How does a small protein hold on to a surface that is greasy in the middle and charged around the rim? That is the problem posed here by a DUF922 domain-containing protein from Flavobacteriales. The site offers strands, whose backbones can pair with a binder's own strands, alongside exposed aromatic and aliphatic side chains. Lysines and glutamates sit nearby, so a misplaced charge may meet its like, and a buried polar group may go unsatisfied. All structures and binding effects described here are computed estimates, not measurements, and only experiments could confirm them.

The target sequence: MISYIYLLAINISPFIFSLNQNKNDGLIDWSENRKLTFSDFKAKPKTSKGVEGELSTKITWTVREETGKLPEYKIYNKMNPYESWVSIKHEELLKEYQFLWNLSELYTRKTRKEIEALKFKKVKNKEQYKSIIVKNVQKFQTERQKFKGTLHNQPDLYKILNNQYQDSLKIYSKYAR

The binder is a 75-residue minibinder, and it starts as: EINILTAKFPKKYQDKIFEIVEKLVEKFKGKVEYKYFLGGKNNDVEFYFKKKEDLLEFLKELIKSLKEFLEELKK

Backbone model:
């Protein structure tokens, strides 16, 4: 269920516009103590053969600009429960999806680190900030594709990768939100 | 009161949408904040306004720019 209150929708194919008053986008922020549960997968399961679920993650960013100040970028790691689904409630599948969301967090923290470096150098060129964000989103998508649909059937590999990526997250703990 | 404008767009037009949005946001500097959402089935941008008048002006300009882009695609 989307938390938005929609007052008007305008359709200019292939673009869709909506006007609303509610800032709640229905997305869930990643946090250390907020683990995925099956109730977070609210989308209707698809009938694709061999596909057991989908986790929809989004790396988002906001830009605030004031005259005489550097552009302010804030980077967020979210999941969309209304685009995420499972066909069978297997715990190993949930572990794989939690790993994928943690992977998204790692690239979110890497993005924040690179953004902070640009701010320290007082970079004003917004293209440099956007380039860093897009690059890290693309790297995450590439890594995600390597693991998607594989780890829930490979518990030994999952254990090794999960430990490695948890260590990597700790290295970037300064860049947690 | 209405203060959020959301635009959903296909991923294949992402670079052009970035270009259009950045140009328009610069024109409305100090009047709009915006947030990109990438990585799902659909890509979105949300724009936040303090004044409804600015939202409506921005929307008019955004629609104009997107219609011009769609006309260029026909060529």
């Amino acid at each position: 269920m989307i938390s938005y209150i929609y007052l008007l929708a305008i359709n200019i194919s292939p673009f869709i516009f909506s006007l609303n008053q509610n800032k709640n986008d229905g997305l869930i922020d990643w946090s250390e103590n907020r683990k995925l549960t099956f109730s977070d997968f609210k989308a209707k399961p698809k009938t694709s053969k061999g596909v057991e679920g989908e986790l929809s993650t989004k790396i988002t960013w906001t830009v605030r600009e004031e005259t005489g100040k550097l552009p302010e970028y804030k980077i967020y790691n979210k999941m969309n429960p209304y685009e995420s689904w499972v066909s069978i409630k297997h715990e190993e599948l949930l572990k794989e999806y939690q790993f994928l969301w943690n992977l998204s967090e790692l690239y979110t923290r890497k993005t924040r680190k690179e953004i902070e470096a640009l701010k320290f150098k007082k970079v004003k060129n917004k293209e440099q900030y956007k380039s860093i964000i897009v690059k890290n989103v693309q790297k995450f998508q590439t890594e995600r594709q390597k693991f998607k649909g594989t780890l829930h059937n490979q518990p030994d590999l999952y254990k090794i990768l999960n430990n490695q990526y948890q260590d990597s997250l700790k290295i970037y703990s300064k860049y947690a939100r | 009161e209405i203060n959020i404008l959301t635009a959903k767009f296909p991923k294949k037009y992402q670079d052009k949408i970035f270009e259009i949005v950045e140009k328009l946001v610069e024109k409305f500097k100090g009047k709009v904040e915006y947030k990109y959402f990438l990585g799902g089935k659909n890509n979105d941008v949300e724009f936040y306004f303090k004044k409804k008048e600015d939202l409506l002006e921005f929307l008019k300009e955004l629609i104009k720019s997107l219609k011009e882009f769609l006309e260029e695609l026909k060529k």

The modelling does not settle on a trustworthy placement for this starting design, so at first there are no reliable contacts to reason from. Each variant is compared with the parent sequence, meaning the best design so far.

What does a negative charge do in the middle of the binder's second strand? The mutation is Y to D at position 34, and predicted affinity decreases. Neither the tyrosine nor the aspartate can be placed reliably against the target, so the contacts give no explanation. Swapping a large aromatic for a small acid is a drastic change, which may be reason enough. The parent sequence stays as it was.

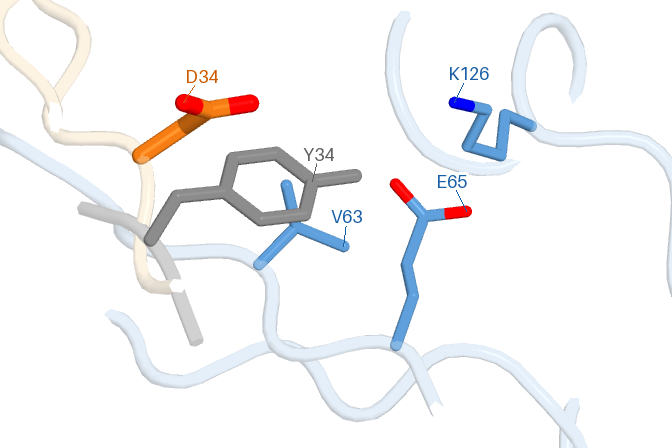
Y to D at position 34, with the old side chain in gray, the new one in orange and target residues V63, E65 and K126 in blue. Dashes in these pictures mark polar contacts in a single prediction; the text follows the consensus of the predictions, so the two can differ.

Can the first strand take a ring that is partly polar in place of an aliphatic side chain? Here I becomes H at position 4. Predicted affinity is about unchanged, and the parent sequence is kept. Again no dependable pose exists before or after, so the model cannot say what either side chain touches.

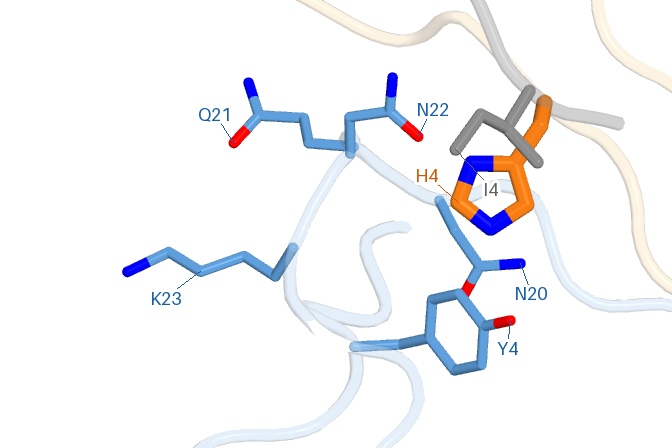
I to H at position 4, shown with target residues Y4, N20, Q21, N22 and K23.

What if position 34 keeps its ring but loses the hydroxyl, while its neighbor loses a charge? This variant combines Y to F at position 34 with E to S at position 33, both in the second strand. It is a poorer predicted binder and is not carried forward. With two mutations made together and no reliable placement, the decrease cannot be assigned to either one.

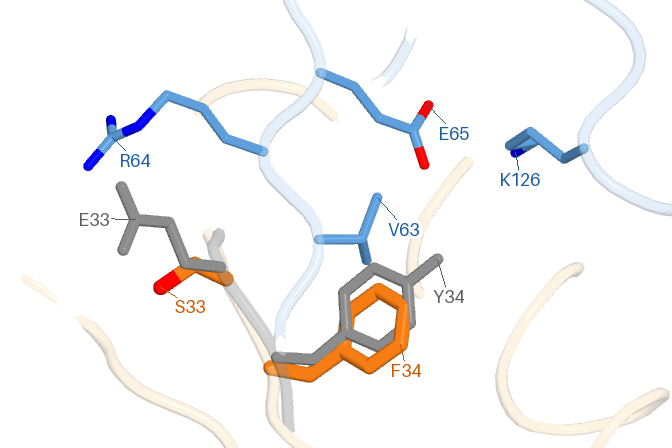
Y to F at position 34 and E to S at position 33, near target residues V63, R64, E65 and K126.

Does a larger, aromatic side chain help on the second helix? The mutation is L to F at position 66, and predicted affinity hardly moves, so the parent sequence stands. The new phenylalanine is modelled against the target's F15 and F17. Because the leucine has no dependable pose to compare, it is unclear whether this contact is new. Both side chains are nonpolar, which fits the similar outcome.

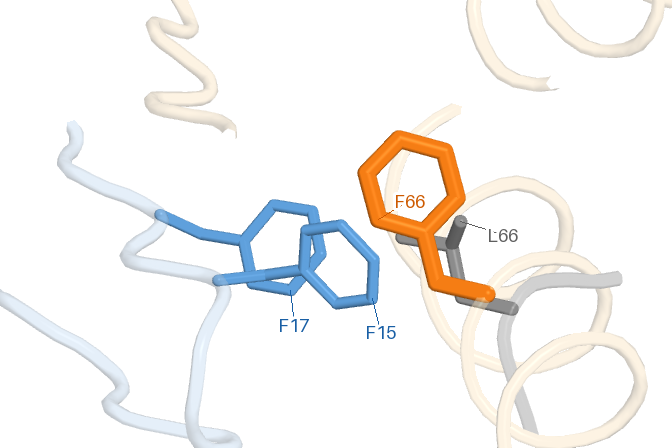
L to F at position 66, beside target residues F15 and F17.

What happens when a small residue on the first strand grows and a charge on the second helix flips? The pair is A to L at position 7 and K to E at position 67. Predicted affinity increases by a large margin, and this variant becomes the parent sequence. L7 now rests against the target's F15 and F17, while E67 lies against I12. Leucine offers those two aromatics far more nonpolar surface than alanine could, a likely contributor. Still, the mutations arrive together, so neither can claim the gain.

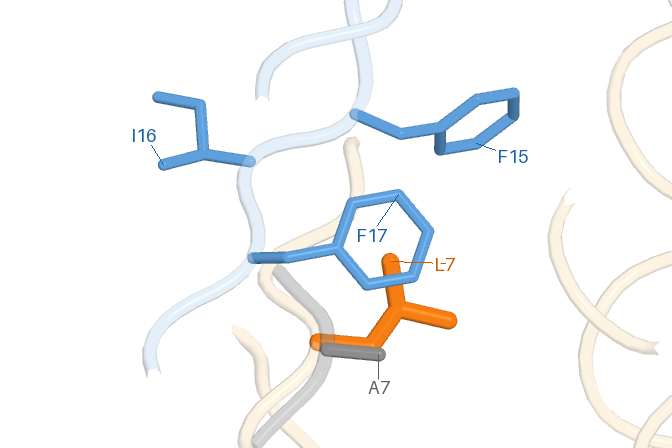
A to L at position 7, with target residues F15, I16 and F17.

How much does a salt bridge from a binder loop matter? K to E at position 41 leaves predicted affinity about the same, and the parent sequence is retained. The lysine pairs with the target's E54; the glutamate, carrying the same charge as E54, makes no lasting contact. Meanwhile the binder's K8 forms a salt bridge with the target's E83, which may offset the loss.

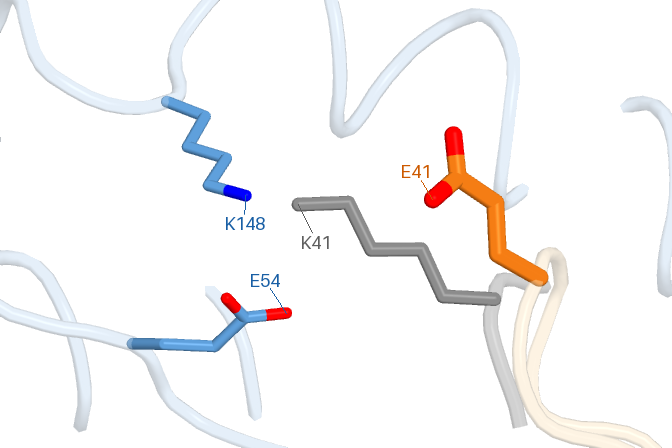
K to E at position 41, near target residues E54 and K148.

Can a flexible, nonpolar chain stand in for an aromatic ring in the loop after the first strand? With Y to M at position 13, the variant is predicted to bind worse, and it is set aside. Both side chains lie against the target's P14 and F15, so the list of contacts does not account for the drop. One possibility is that an aromatic ring suits this proline and phenylalanine better.

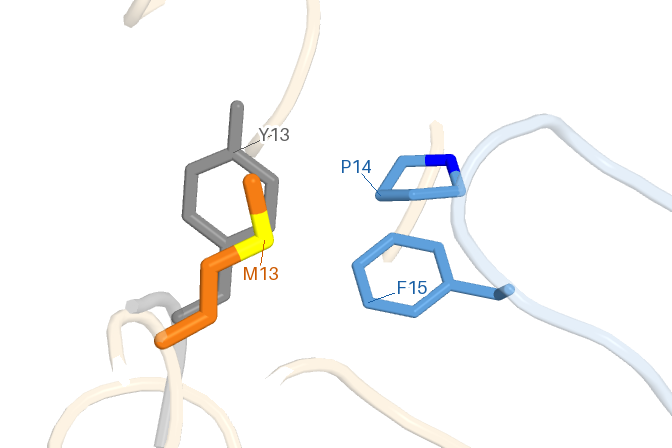
Y to M at position 13, with target residues P14 and F15.

Is an added hydrogen bond always worth having? N to H at position 3, near the start of the first strand, yields a poorer predicted binder, and the parent sequence remains. The asparagine only grazes the target's N20 and Q21, whereas the histidine hydrogen-bonds to Q21. Elsewhere, though, the binder's D44 loses its salt bridge with the target's K58. That lost charge pairing may outweigh the new bond.

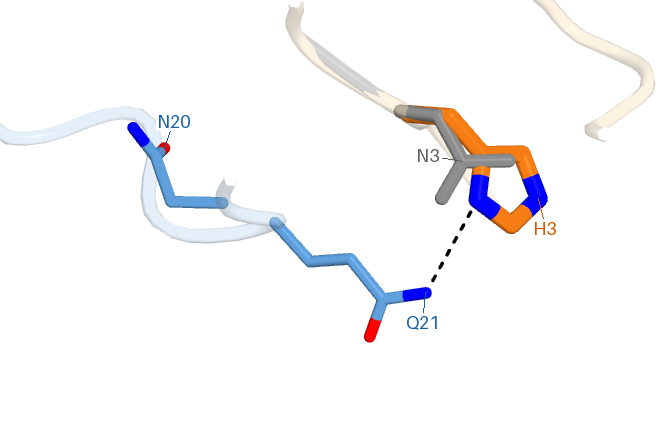
N to H at position 3, beside target residues N20 and Q21.

Are lysine and arginine interchangeable on the first strand? The mutation is K to R at position 8, and predicted affinity decreases, so it is not kept. The backbone pairing with the target's I16 survives, and the arginine even gains a salt bridge with E83. It also comes close to K58, another positive charge, and that repulsion may contribute to the loss.

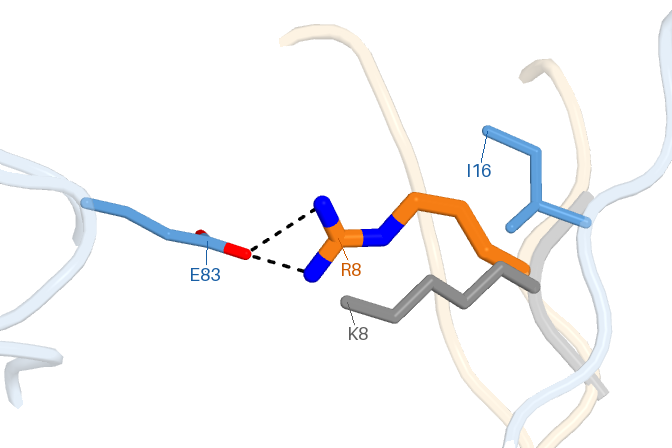
K to R at position 8, near target residues I16 and E83.

Does the hydroxyl at position 36 earn its place? Y to F at this position, in the second strand, is predicted to bind far better, and it joins the parent sequence. Both residues pair backbone to backbone with the target's W61 and press against its side chain. Phenylalanine keeps the ring while removing a polar group, which plausibly suits a nonpolar contact with tryptophan. The binder's K11 also gains a hydrogen bond to Q138, so the ring may not be the whole story.

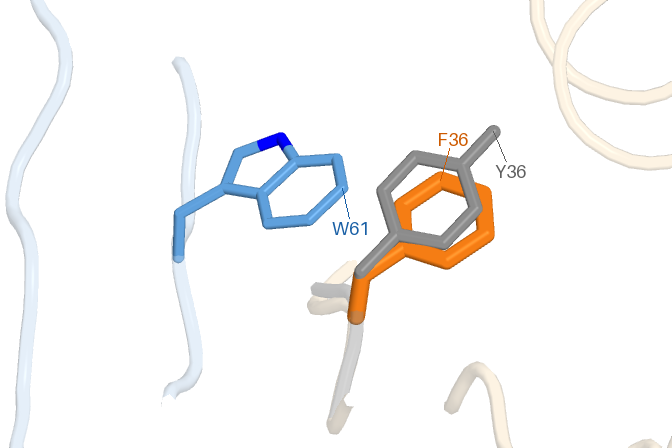
Y to F at position 36, against target residue W61.

How closely must the second helix fill the space near I12 and F17? Trimming I to V at position 63 makes little difference to predicted affinity, and the parent sequence is unchanged. Both side chains touch the same two target residues. Valine is only slightly smaller and just as nonpolar, consistent with the even result.

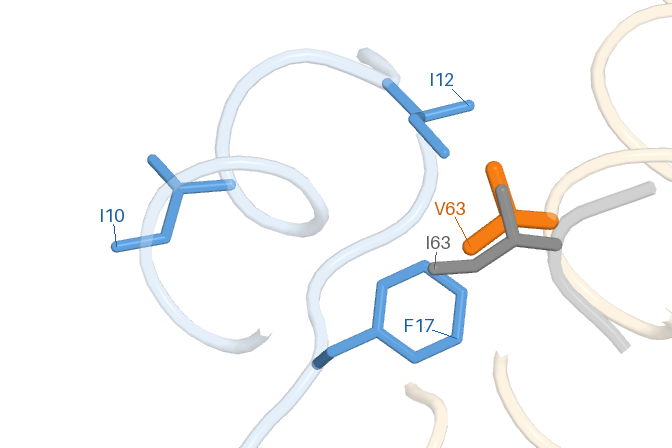
I to V at position 63, with target residues I10, I12 and F17.

Would a nonpolar residue serve better than a lysine elsewhere on that helix? With K to L at position 52, predicted affinity falls sharply, and the variant is dropped. The lysine lies against the target's Y4, a contact the leucine does not hold. The binder's N42 gains a hydrogen bond to E83, but this does not rescue the design. Losing one contact seems too little to explain so large a fall.

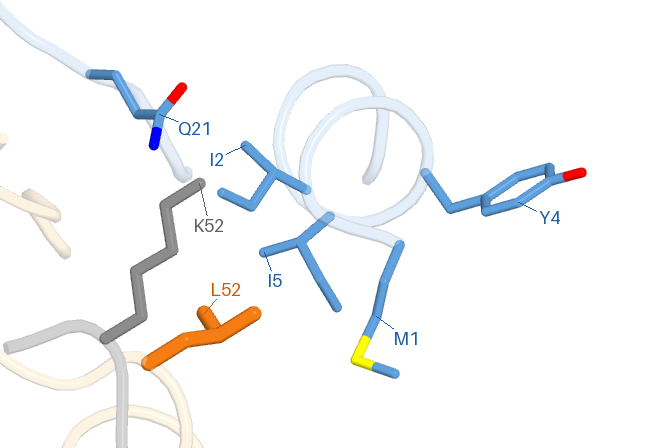
K to L at position 52, near target residues M1, I2, Y4, I5 and Q21.

What does adding a hydroxyl do on the first helix? F to Y at position 18 is a far poorer predicted binder, and the parent sequence is kept. The phenylalanine sits against the target's W61, V134 and K130. With tyrosine, the model no longer finds a dependable placement. A likely reason is that the extra polar group fits poorly in this largely nonpolar contact.

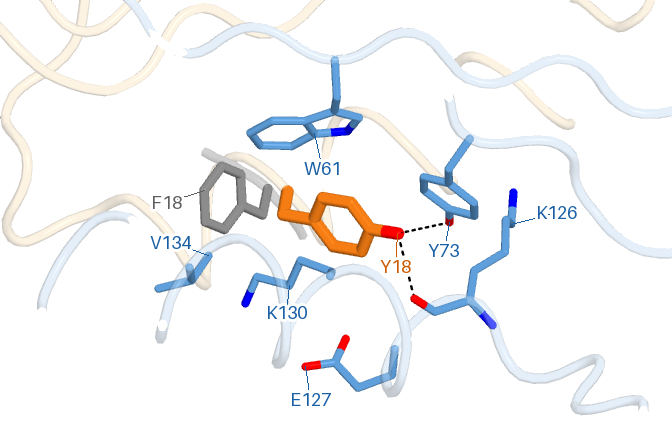
F to Y at position 18, with target residues W61, Y73, K126, E127, K130 and V134.

Can a neighboring helix position lose a little bulk? The mutation is I to V at position 17. This variant is predicted to bind better, and it becomes the parent sequence. Both side chains rest on the target's F15, so valine appears large enough here. Around it, T6 now touches K23, F37 touches N24, and D44 hydrogen-bonds to N24, while E46 no longer sits near the like-charged D25. These shifts may account for the gain better than the mutated side chain does.

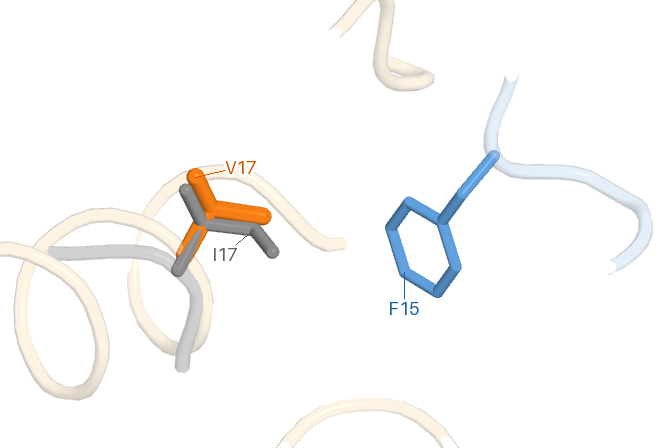
I to V at position 17, beside target residue F15.

How does position 34 respond to a positive charge? Y to K there is predicted to bind far worse, and it is not adopted. The tyrosine packs against the target's V63, but the lysine finds no stable partner. A charged chain is a poor substitute for an aromatic one beside valine, which probably contributes. The binder's K11 also loses its hydrogen bond to Q141, and new contacts from L5 and F37 do not make up the difference.

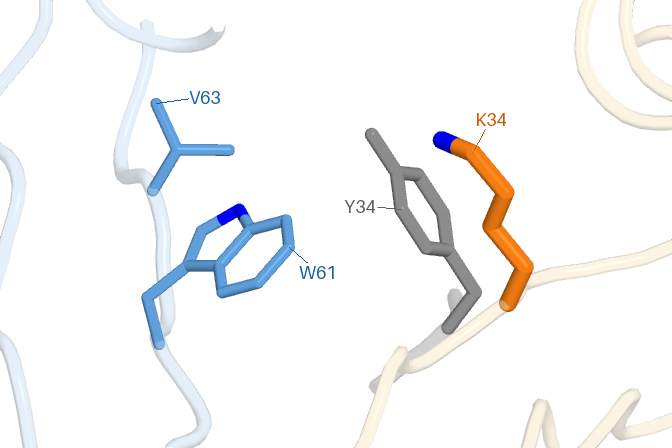
Y to K at position 34, near target residues W61 and V63.

What if two nonpolar contacts shrink at once? This variant carries Y to V at position 13 and I to A at position 63. Predicted affinity decreases, leaving the parent sequence in place. V13 keeps F15 but loses P14, while A63 only brushes I12 and F17 and no longer reaches I10. Less nonpolar surface is a reasonable explanation, though the two effects cannot be separated.

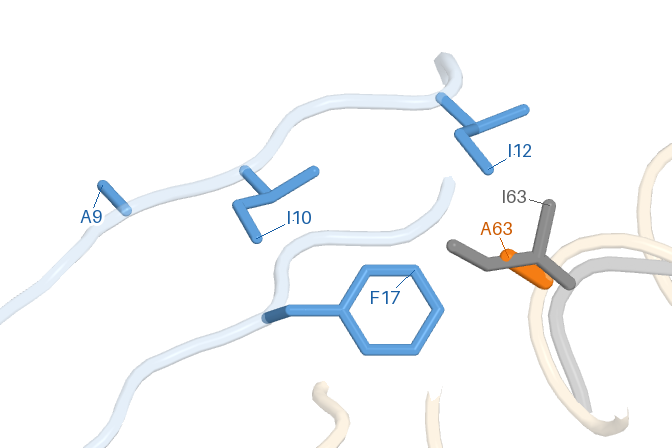
I to A at position 63, with target residues A9, I10, I12 and F17.

Can an uncharged polar side chain replace the ring facing W61? F to Q at position 36 makes the variant a much poorer predicted binder, and the parent sequence stays. The phenylalanine's backbone pairing and side-chain contact with W61 are no longer modelled with any confidence. Glutamine brings polarity and no ring, a likely mismatch for tryptophan.

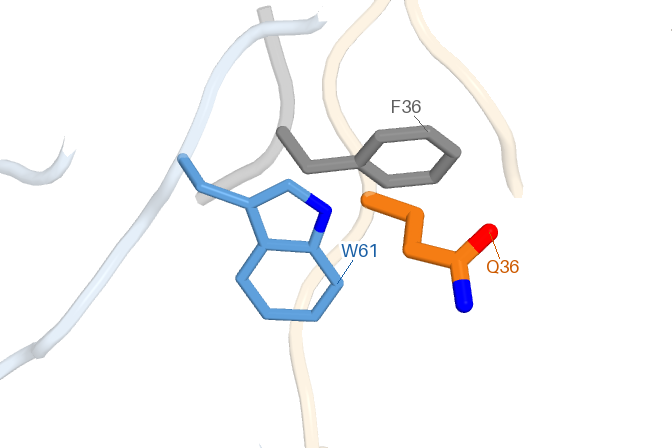
F to Q at position 36, against target residue W61.

Does an aliphatic side chain suffice where the first strand meets F15? With F to I at position 9, predicted affinity drops steeply, and the mutation is rejected. The phenylalanine lies against the target's F15; with isoleucine, no reliable placement remains. Since both are nonpolar, the loss of the aromatic ring is the more likely problem.

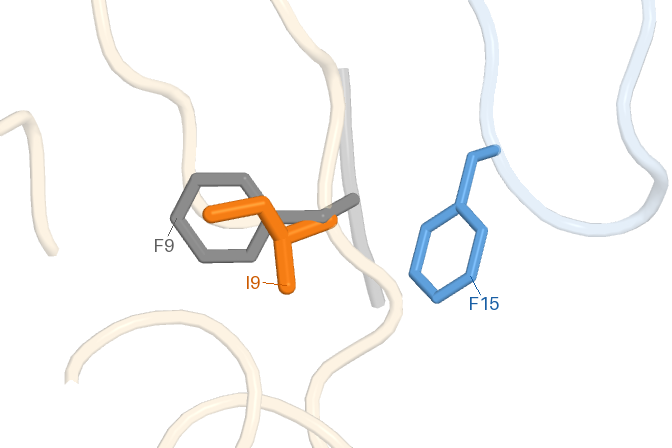
F to I at position 9, beside target residue F15.

The best design overall therefore carries A7L, K67E, Y36F and I17V, and is predicted to bind far better than the start: EINILTLKFPKKYQDKVFEIVEKLVEKFKGKVEYKFFLGGKNNDVEFYFKKKEDLLEFLKELIKSLEEFLEELKK

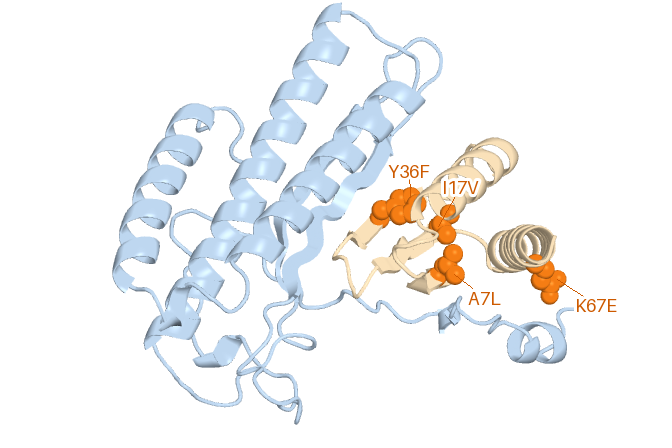
The whole final complex, with the target in pale blue, the binder in pale orange and the side chains that differ from the start as orange spheres.

What does this target want from a binder? The predictions favor two strands that pair with its backbone: I4, T6 and K8 of the binder align with N20, S18 and I16, while F36 and L38 align with W61 and I59. Between and around them, nonpolar side chains should cover F15, F17 and W61.

Position 36 favors phenylalanine over both tyrosine and glutamine, and position 18 favors phenylalanine over tyrosine. Position 9 also calls for phenylalanine, with isoleucine a poor substitute. Position 34 is best left as tyrosine: aspartate and lysine both do worse, and phenylalanine does too, though only tested alongside E33S. Tyrosine at 13 also looks worth keeping, but the valine result there is tied to I63A. Position 63 tolerates valine; alanine may be too small. Valine suits position 17, and leucine at 7 is promising, although its gain is shared with K67E.

Charge needs care. D44 pairs with K58 and E22 with K126, while arginine at 8 lands near K58 and does worse. Lysine at 52 should stay, even though its contacts do not fully show why. Above all, the predictions advise against placing polar or charged side chains against W61 or V63, and against counting a new hydrogen bond as a gain before checking what is lost elsewhere.